Designing a minibinder against a Klebsiella pneumoniae epimerase/isomerase

A tryptophan sits on one of the target's strands, in a site that also takes in the start of the chain and several helices. The target is a putative epimerase/isomerase from Klebsiella pneumoniae, possibly one domain of the full protein. All structures and binding effects described here are computed, and none has been measured.

Target sequence: MIIDFGNPERARFAGRGALAPRLNDKDWQRMMEHIIALSTLAWQEYGVRAVIHPHAGGSIEFADEIERLANDIPHDVAGLCLDTGHLYYAGMDPLDWLDRYYHRLDYLHFKDVDPQVYQRAIHEGIDFFTACAEGVMCPLGSGAIDYPAIKDFLARRGYQGWITIEQERDPRHAAGSLQAVTESLRYLRDVGF

Starting binder, 63 residues: RRLTREEMREMVERILEIVDFFDDDDDDIEISFDFDDDGHVNGLSIKFDNDDKPVYDVLPIRI

Backbone model:
């Protein structure tokens, strides 16, 4: 079970950790209570593992927020779903953060990031939705993320969980996005996934 | 484990009871299910306050 927290106030600050407004302690604690209640229900009554998914433009996005989440929520309550593209977008090295949290890494999302679109989006303060429409999230292998190194890392650690390839779709050009996901799978197979 | 349709319906009702208990505002909740060819639930996602979201194509794989 994947749990996501959107935040309408965060979209324009996506990737801009120094400027993005954080939840106050009361709202943060309320979010932690939702995680505990939902994760406990899923596991105790249905045998379903819950994972929390940090993402660009959400309430849990940046390094400080992921660290706070990990300190507040025990691993036996909920795991992590880390997205390589969202980690990169938030200013983290994806491989470093996969290693740092490997002990509670229960699920993976794979995206890639066009570094030229990304740098412009950060520099000009372009919101995440607009950046995606400009192609900031690109097919795997076309961006800045070192998937050969991630493959070697996951093989070395013996990762046996799921990986989801995600590709943002421009609704104005929907026909191209299925091809992008298919190309991303082919790239991963060529890398050795 | 895979959930049956009845277990899924029950789980959704229980999830909504938890959300109603904690949620004092008009925040949106999205619950999504993936089904296999046999009609069993393959995956579950819960999204809070996801008003401005990109549309995604997704492909789960196992290594």
């Amino acid at each position: 079970m994947i749990i996501d927290f959107g935040n309408p106030e965060r979209a324009r600050f996506a990737g801009r950790g120094a400027l993005a407004p954080r939840l106050n302690d009361k709202d943060w604690q309320r979010m932690m209570e939702h995680i505990i209640a939902l994760s406990t229900l899923a596991w105790q009554e249905y045998g379903v593992r819950a994972v929390i998914h940090p993402h660009a433009g959400g309430s849990i996005e940046f390094a400080d927020e992921i660290e706070r989440l990990a300190n507040d929520i025990p691993h036996d309550v909920a795991g992590l779903c880390l997205d390589t593209g969202h980690l990169y977008y938030a200013g983290m090295d994806p491989l470093d953060w996969l290693d740092r949290y490997y002990h509670r890494l229960d699920y993976l999302h794979f995206k890639d990031v066009d570094p030229q679109v990304y740098q412009r989006a950060i520099h000009e303060g372009i919101d995440f939705f607009t950046a995606c429409a400009e192609g900031v999230m690109c097919p795997l292998g076309s961006g800045a993320i070192d998937y050969p190194a991630i493959k070697d890392f996951l093989a070395r650690r013996g990762y046996q969980g799921w990986i989801t390839i995600e590709q943002e779709r421009d609704p104005r050009h929907a026909a191209g996005s299925l091809q992008a996901v298919t190309e991303s799978l082919r790239y991963l197979r060529d890398v050795g996934f | 484990r895979r959930l049956t349709r009845e277990e899924m319906r029950e789980m959704v009702e229980r999830i909504l009871e938890i959300v109603d208990f904690f949620d004092d505002d008009d925040d949106d909740i999205e619950i999504s299910f993936d089904f296999d060819d046999d009609g069993h639930v393959n995956g579950l996602s819960i999204k809070f306050d996801n008003d401005d979201k990109p549309v995604y194509d997704v492909l789960p794989i196992r290594i």

The binder's helix lies along the target's helix around L38. Its second strand pairs with the target's first few residues, and its third runs beside the strand carrying that tryptophan, W162. Every change is made in the binder, and each variant is compared with the running best, initially the starting design.

1. What does D49G do in a binder loop, where the aspartate rests against the target's G6? The prediction comes out level, and the starting design stays. Glycine only grazes G6, which suggests that the side chain's contact is worth little.

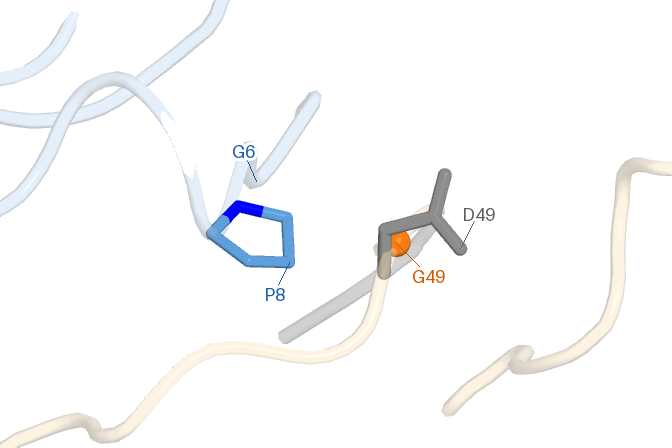
D49G beside the target's G6 and P8, with the old side chain in gray, the new one in orange and target residues in blue. In every panel, a dashed line is a polar contact in that particular model; the text counts only contacts that most of the models share.

2. How does L44A fare, when this second-strand leucine touches the target's M1 and makes backbone hydrogen bonds with I2? It is expected to make little difference and is not kept. Alanine preserves both interactions, so this position probably contributes mainly through its backbone.

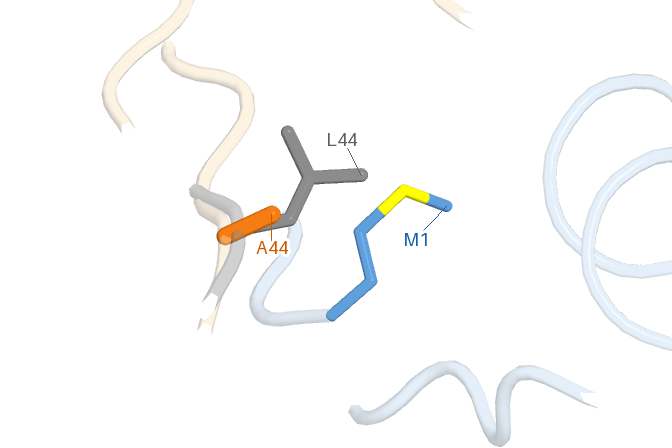
L44A with the target's M1.

3. What follows from V19T+P54F? The binder's V19, in the helix, has no lasting target contact, while its loop residue P54 meets the target's F128, C132 and E168. The variant comes out ahead in the prediction and becomes the running best. T19 hydrogen-bonds to the target's H34, and F54 leaves F128 to spread across F129, C132, A133 and E168 through D170. A new polar partner and a broad ring are both plausible gains, and the credit cannot be divided.

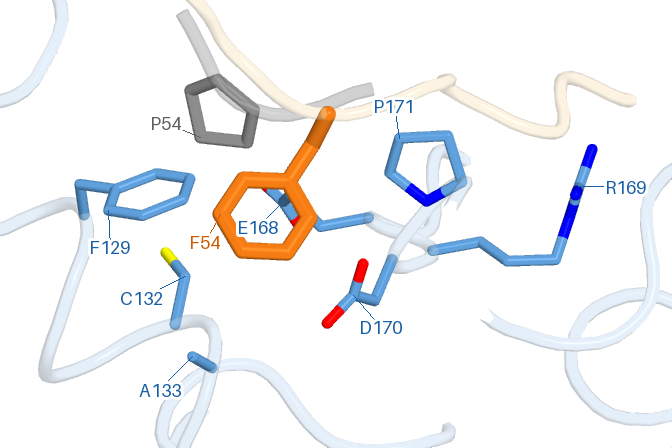
P54F among the target's F129, C132, A133 and E168 through P171.

4. What about R1N+I46K? The binder's R1 brushes the target's E45 and Y46; the binder's I46 lies against the target's M1 and pairs its backbone with I2 and D4. Together they are expected to hurt and are dropped. N1 merely skims the target's G47, and K46 loses steady contact altogether, backbone bonds included. A charge may disrupt this strand pairing, although two changes are in play.

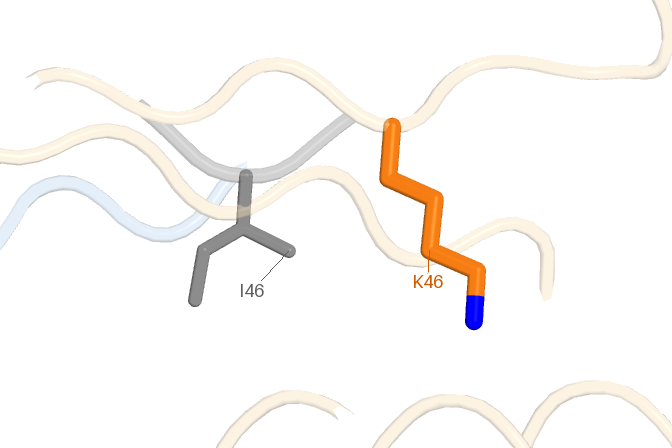
I46K, with the old binder overlaid on the new pose and no target residue near enough to draw.

5. Where does M11F+F48I+V55E land? The binder's M11 touches the target's A42, Y46 and V48. Its F48 nestles among the target's I3, F5, H34 and L38, with backbone bonds to D4 and G6, and its V55 lies against R169 and P171, bonding to R169's backbone. The prediction is a draw, so nothing is kept. F11 adds the target's M1 and L41, E55 forms a salt bridge with R169, and I48 keeps its backbone bonds but loses I3 and L38. Gains and losses may cancel.

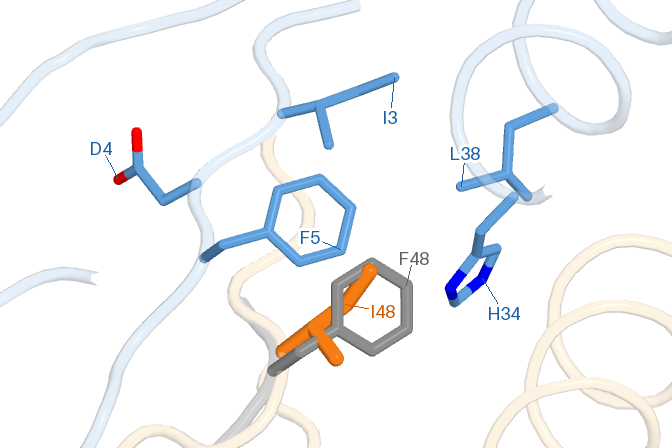
F48I with the target's I3, D4, F5, H34 and L38.

6. What is the effect of R14D+I15M+F54M? In the binder's helix, R14 touches the target's L41 and forms a salt bridge with E45, and I15 meets L38; F54 covers the patch around the target's C132. This variant falls behind in the prediction and is set aside. D14 hydrogen-bonds to the target's Y46 but loses the bridge, M15 adds M1, and M54 loses A133. Putting an acid near E45 is a likely cost, though not an isolated one.

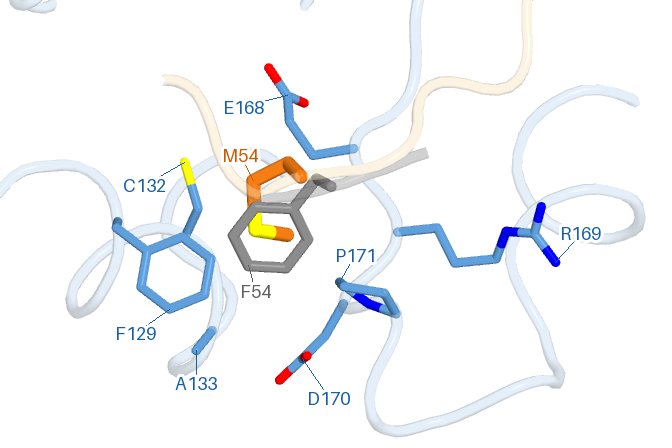
F54M with the target's F129, C132, A133 and E168 through P171.

7. How does the binder respond to I15F+D49H+I61N? I15 touches the target's L38, D49 touches G6, and I61, in the third strand, lies against I163 and pairs with its backbone. The set is expected to hurt and is discarded. No reliable pose emerges, so contacts cannot explain the result. A polar asparagine in nonpolar surroundings is one suspect, and a bulky ring at 15 another.

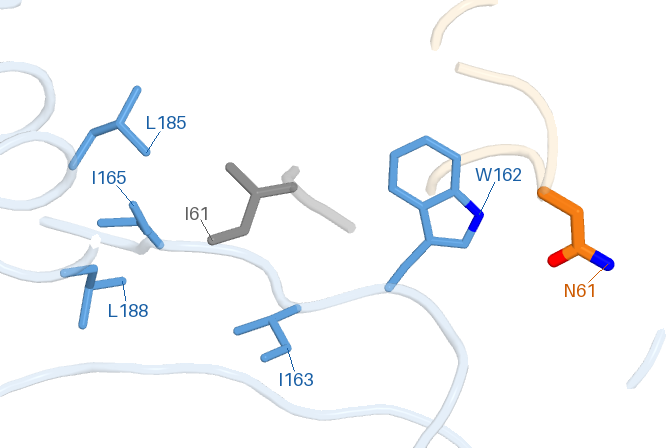
I61N, overlaid on the earlier design's pose, with the target's W162, I163, I165, L185 and L188.

8. What does M8A do, at a helix position with no lasting target contact? It is expected to help and joins the running best. A8 makes no steady contact either, but the binder's M11 now reaches the target's M1, while its D24 loses a salt bridge to R30. Alanine favors helices and may let this one settle differently; the contacts offer no firm explanation.

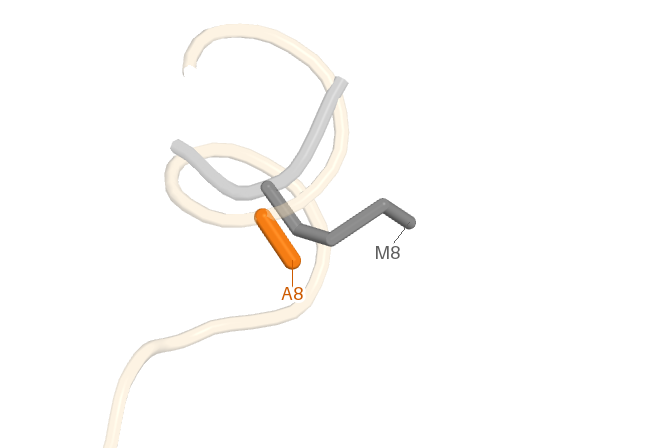
M8A, with no target residue close enough to draw.

9. What comes of F54L+I63H? F54 spans the patch around the target's C132, and the binder's last residue, I63, sits among the target's L154, Y159, I163 and F193. The pair comes out far behind in the prediction and is not kept. The binder cannot be placed with confidence. Losing the ring or putting a polar histidine into a hydrophobic cluster could each be responsible.

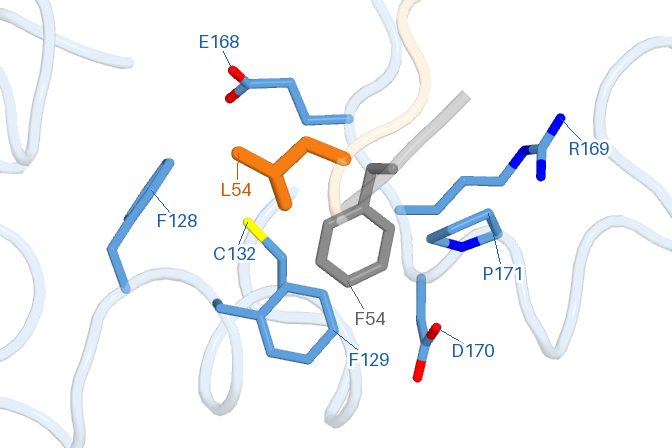
F54L with the target's F128, F129, C132 and E168 through P171.

10. How about Y56R+V58K in the third strand, where Y56 touches the target's E166 and E168, and V58 touches T164? The predicted standing hardly moves, and the running best stays. R56 forms a salt bridge with E168 and K58 with E166, but R56 also approaches the target's positive K111, and the binder's T19 loses H34. These costs, along with that of pulling charges out of water, may offset the bridges.

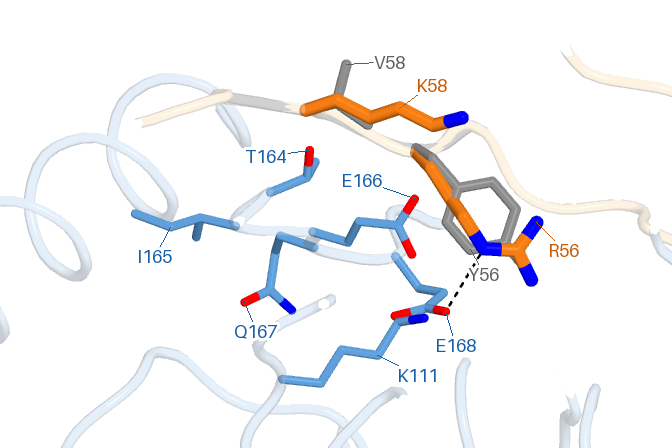
Y56R+V58K with the target's K111 and T164 through E168.

11. What does F48R do to a binder residue that sits among the target's I3, F5, H34 and L38? The change is expected to hurt and is dropped. Arginine keeps the backbone bonds to D4 and G6 but loses I3 and L38. Isoleucine lost those too in variant 5, which drew level with other changes present, so the likelier problem is a charge in a largely nonpolar pocket.

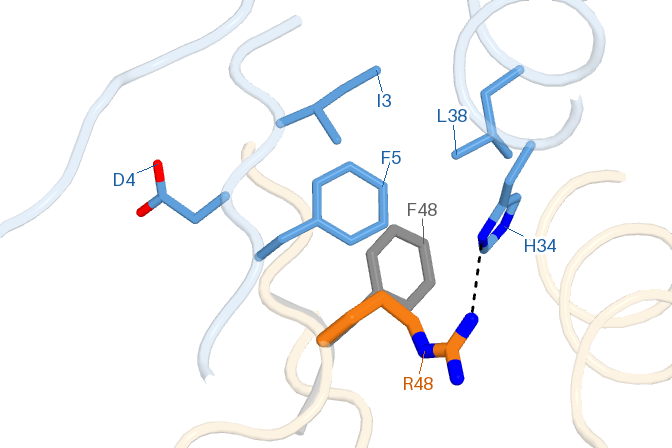
F48R with the target's I3, D4, F5, H34 and L38.

12. How does D23H+S45T+L59I compare? The binder's D23, in a loop, grazes the target's R30, and its S45 grazes I2. Its L59 pairs with the target's I165 backbone and touches I165, V181 and L185. The trio moves ahead in the prediction, and all three carry forward. H23 hydrogen-bonds to the target's H34, T45 settles against I2, and I59 keeps leucine's partners. Threonine and isoleucine branch close to the backbone, which suits strands and may contribute, but no change is tested alone.

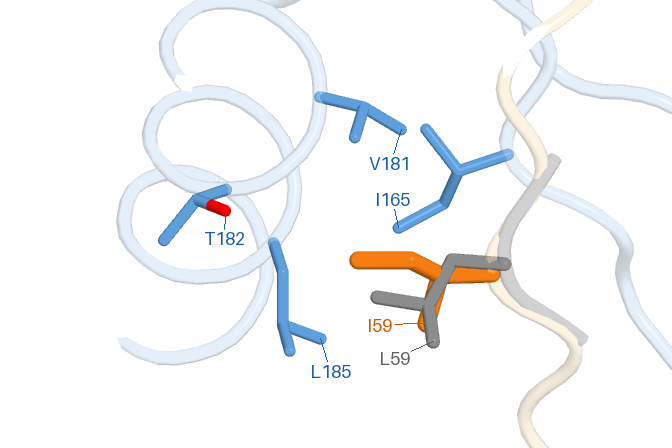
L59I with the target's I165, V181, T182 and L185.

13. What happens with I46E, where the binder's isoleucine touches the target's M1 and pairs with I2 and D4? It is expected to hurt badly and is discarded. E46 holds no steady contact, the binder's M11 and L44 both lose M1, and its D28 now bonds to the target's G6 backbone, suggesting a rearrangement. Since lysine also lost contact here, the pairing probably depends on a hydrophobic side chain more than on the sign of a charge.

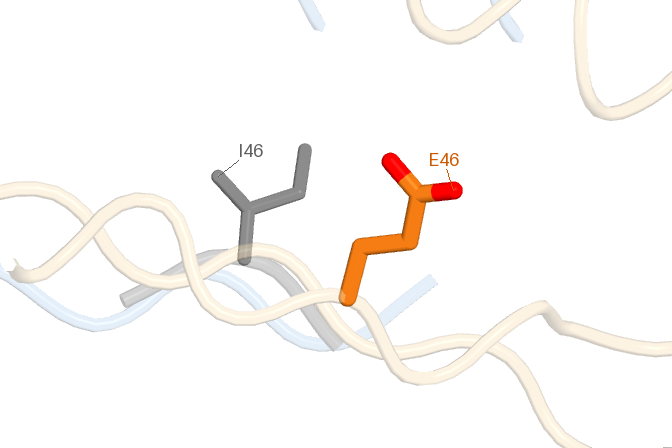
I46E, with the old binder overlaid on the new pose and no target residue near enough to draw.

14. What does N50S+R62K bring, given that the binder's N50 has no lasting contact and its R62 lies on the target's W162? The prediction is essentially unchanged, and neither is kept. S50 skims the target's G6, while K62 touches W162 and G161. Lysine's long chain can apparently lie on the ring much as arginine's does.

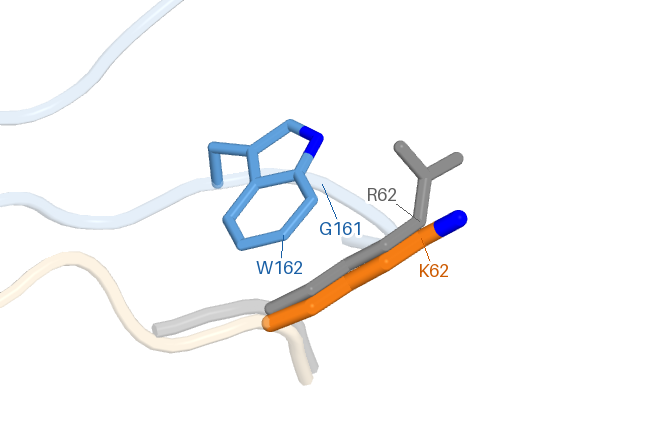
R62K with the target's G161 and W162.

15. Where does L3Y+I61D lead? The binder's L3 touches the target's V48, and its I61 lies against I163, paired with that backbone. This variant ends far behind in the prediction and is set aside. The binder adopts a different pose, with Y3 hardly reaching V48 and D61 only brushing the target's M1 and Y107. As with variant 7, a polar replacement for I61 is a likely culprit, though again it has company.

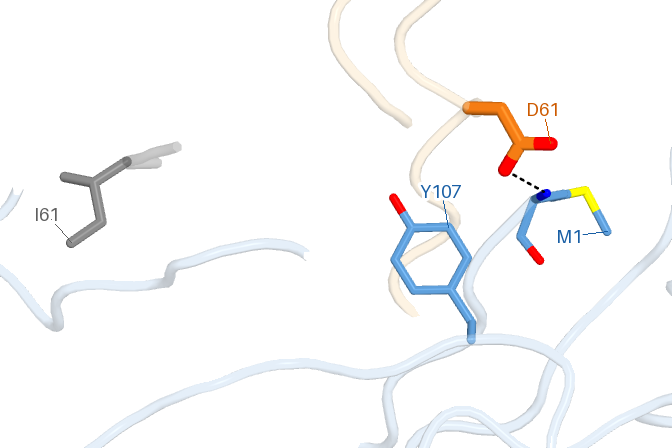
I61D, with the old binder overlaid on the new pose, near the target's M1 and Y107.

16. What of E10D+M11L in the binder's helix? E10 touches and hydrogen-bonds to the target's Y46, and M11 contacts M1, A42, Y46 and V48. They come out even in the prediction, leaving the running best in place. D10 retains the hydrogen bond, and L11 touches L41 and Y46. Taken with variant 5, this suggests that position 11 accepts several hydrophobic shapes.

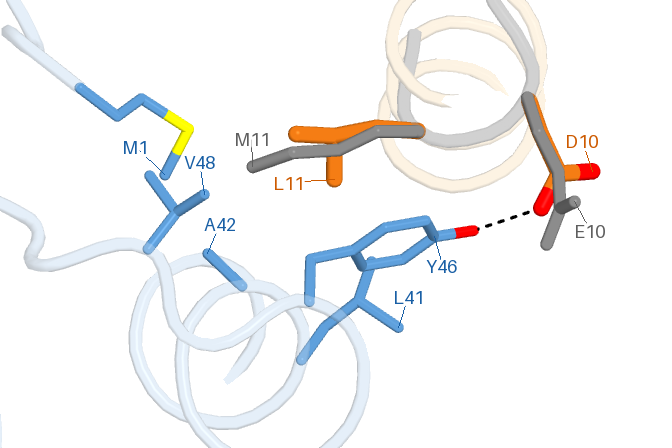
E10D+M11L with the target's M1, L41, A42, Y46 and V48.

17. How does G43V+V55P turn out? The binder's G43, in the second strand, has no lasting contact, and its V55 touches the target's R169 and bonds to that backbone. The pair is expected to help and enters the running best. V43 reaches the target's I2 and Y107, while P55 keeps the R169 interactions. Valine may firm up the strand and proline may stiffen the loop, but their shares are unknown.

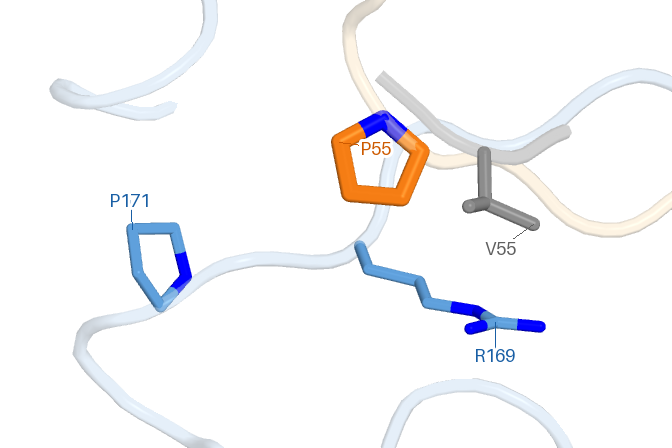
V55P with the target's R169 and P171.

18. What results from R1N+I46S? The binder's R1 hydrogen-bonds to the backbone of the target's Y46, and the binder's I46 touches M1 and pairs with I2 and D4. The prediction puts this variant far behind, and it is dropped. N1 bonds to the target's G47 instead, S46 has no steady contact, and the binder's V43 and L44 lose their packing against I2 and M1 respectively. Serine is uncharged, so the missing hydrophobic side chain is the likely common cause at 46, though R1N is never tested alone.

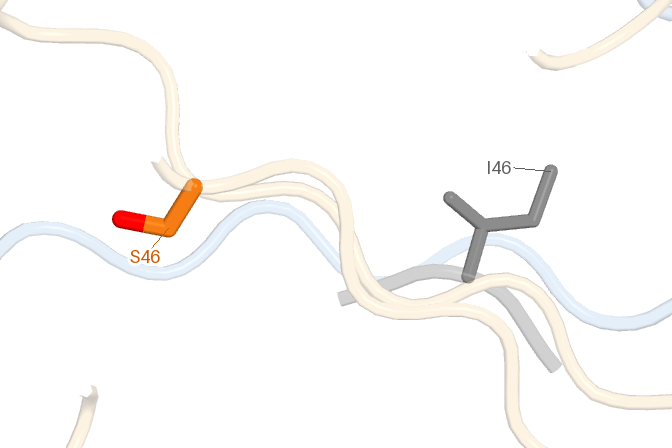
I46S, with the old binder overlaid on the new pose and no target residue near enough to draw.

The overall best is variant 17, carrying M8A+V19T+D23H+G43V+S45T+P54F+V55P+L59I. It comes out far ahead of the start in the prediction, with a confidently modelled interface.

Final binder: RRLTREEAREMVERILEITDFFHDDDDDIEISFDFDDDGHVNVLTIKFDNDDKFPYDVIPIRI

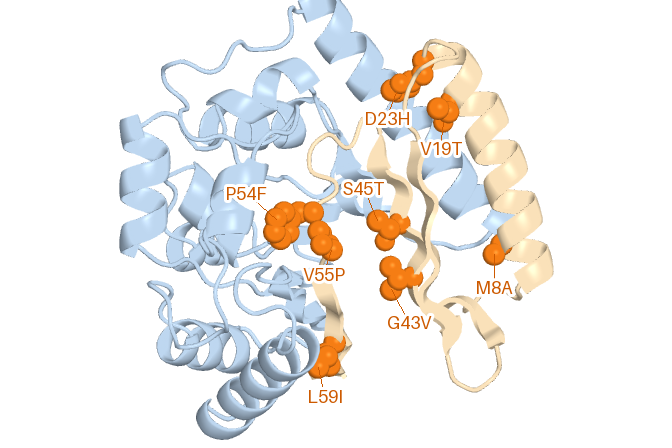
The final complex, with the target in pale blue, the binder in pale orange and side chains that differ from the start as orange spheres.

What, then, does this target want? The predictions favor a binder that pairs backbones with two target strands and supports each pairing with hydrophobic side chains. Along the target's first residues, the firmest evidence is for the binder's I46 and a nonpolar residue such as F48, while position 44 tolerates alanine. Along the W162 strand, the predictions favor nonpolar residues at binder positions 59, 61 and 63, with arginine or lysine at 62 lying on the tryptophan.

They also favor branched residues at binder positions 43 and 45, a ring at 54 over the target's C132, and proline at 55, although each arrived with other changes. The favored helix has alanine at 8, hydrophobic residues at 11, 15, 18 and 22, a hydrogen-bond partner for the target's H34 at 19, and arginine at 14 facing E45.

The things to avoid are charged or small polar residues at binder position 46, arginine at 48 and, less certainly, polar residues at 61 and 63. Variants adding salt bridges from 55, 56 and 58 bring no predicted net gain, so preserving the strand pairings and their hydrophobic support comes first.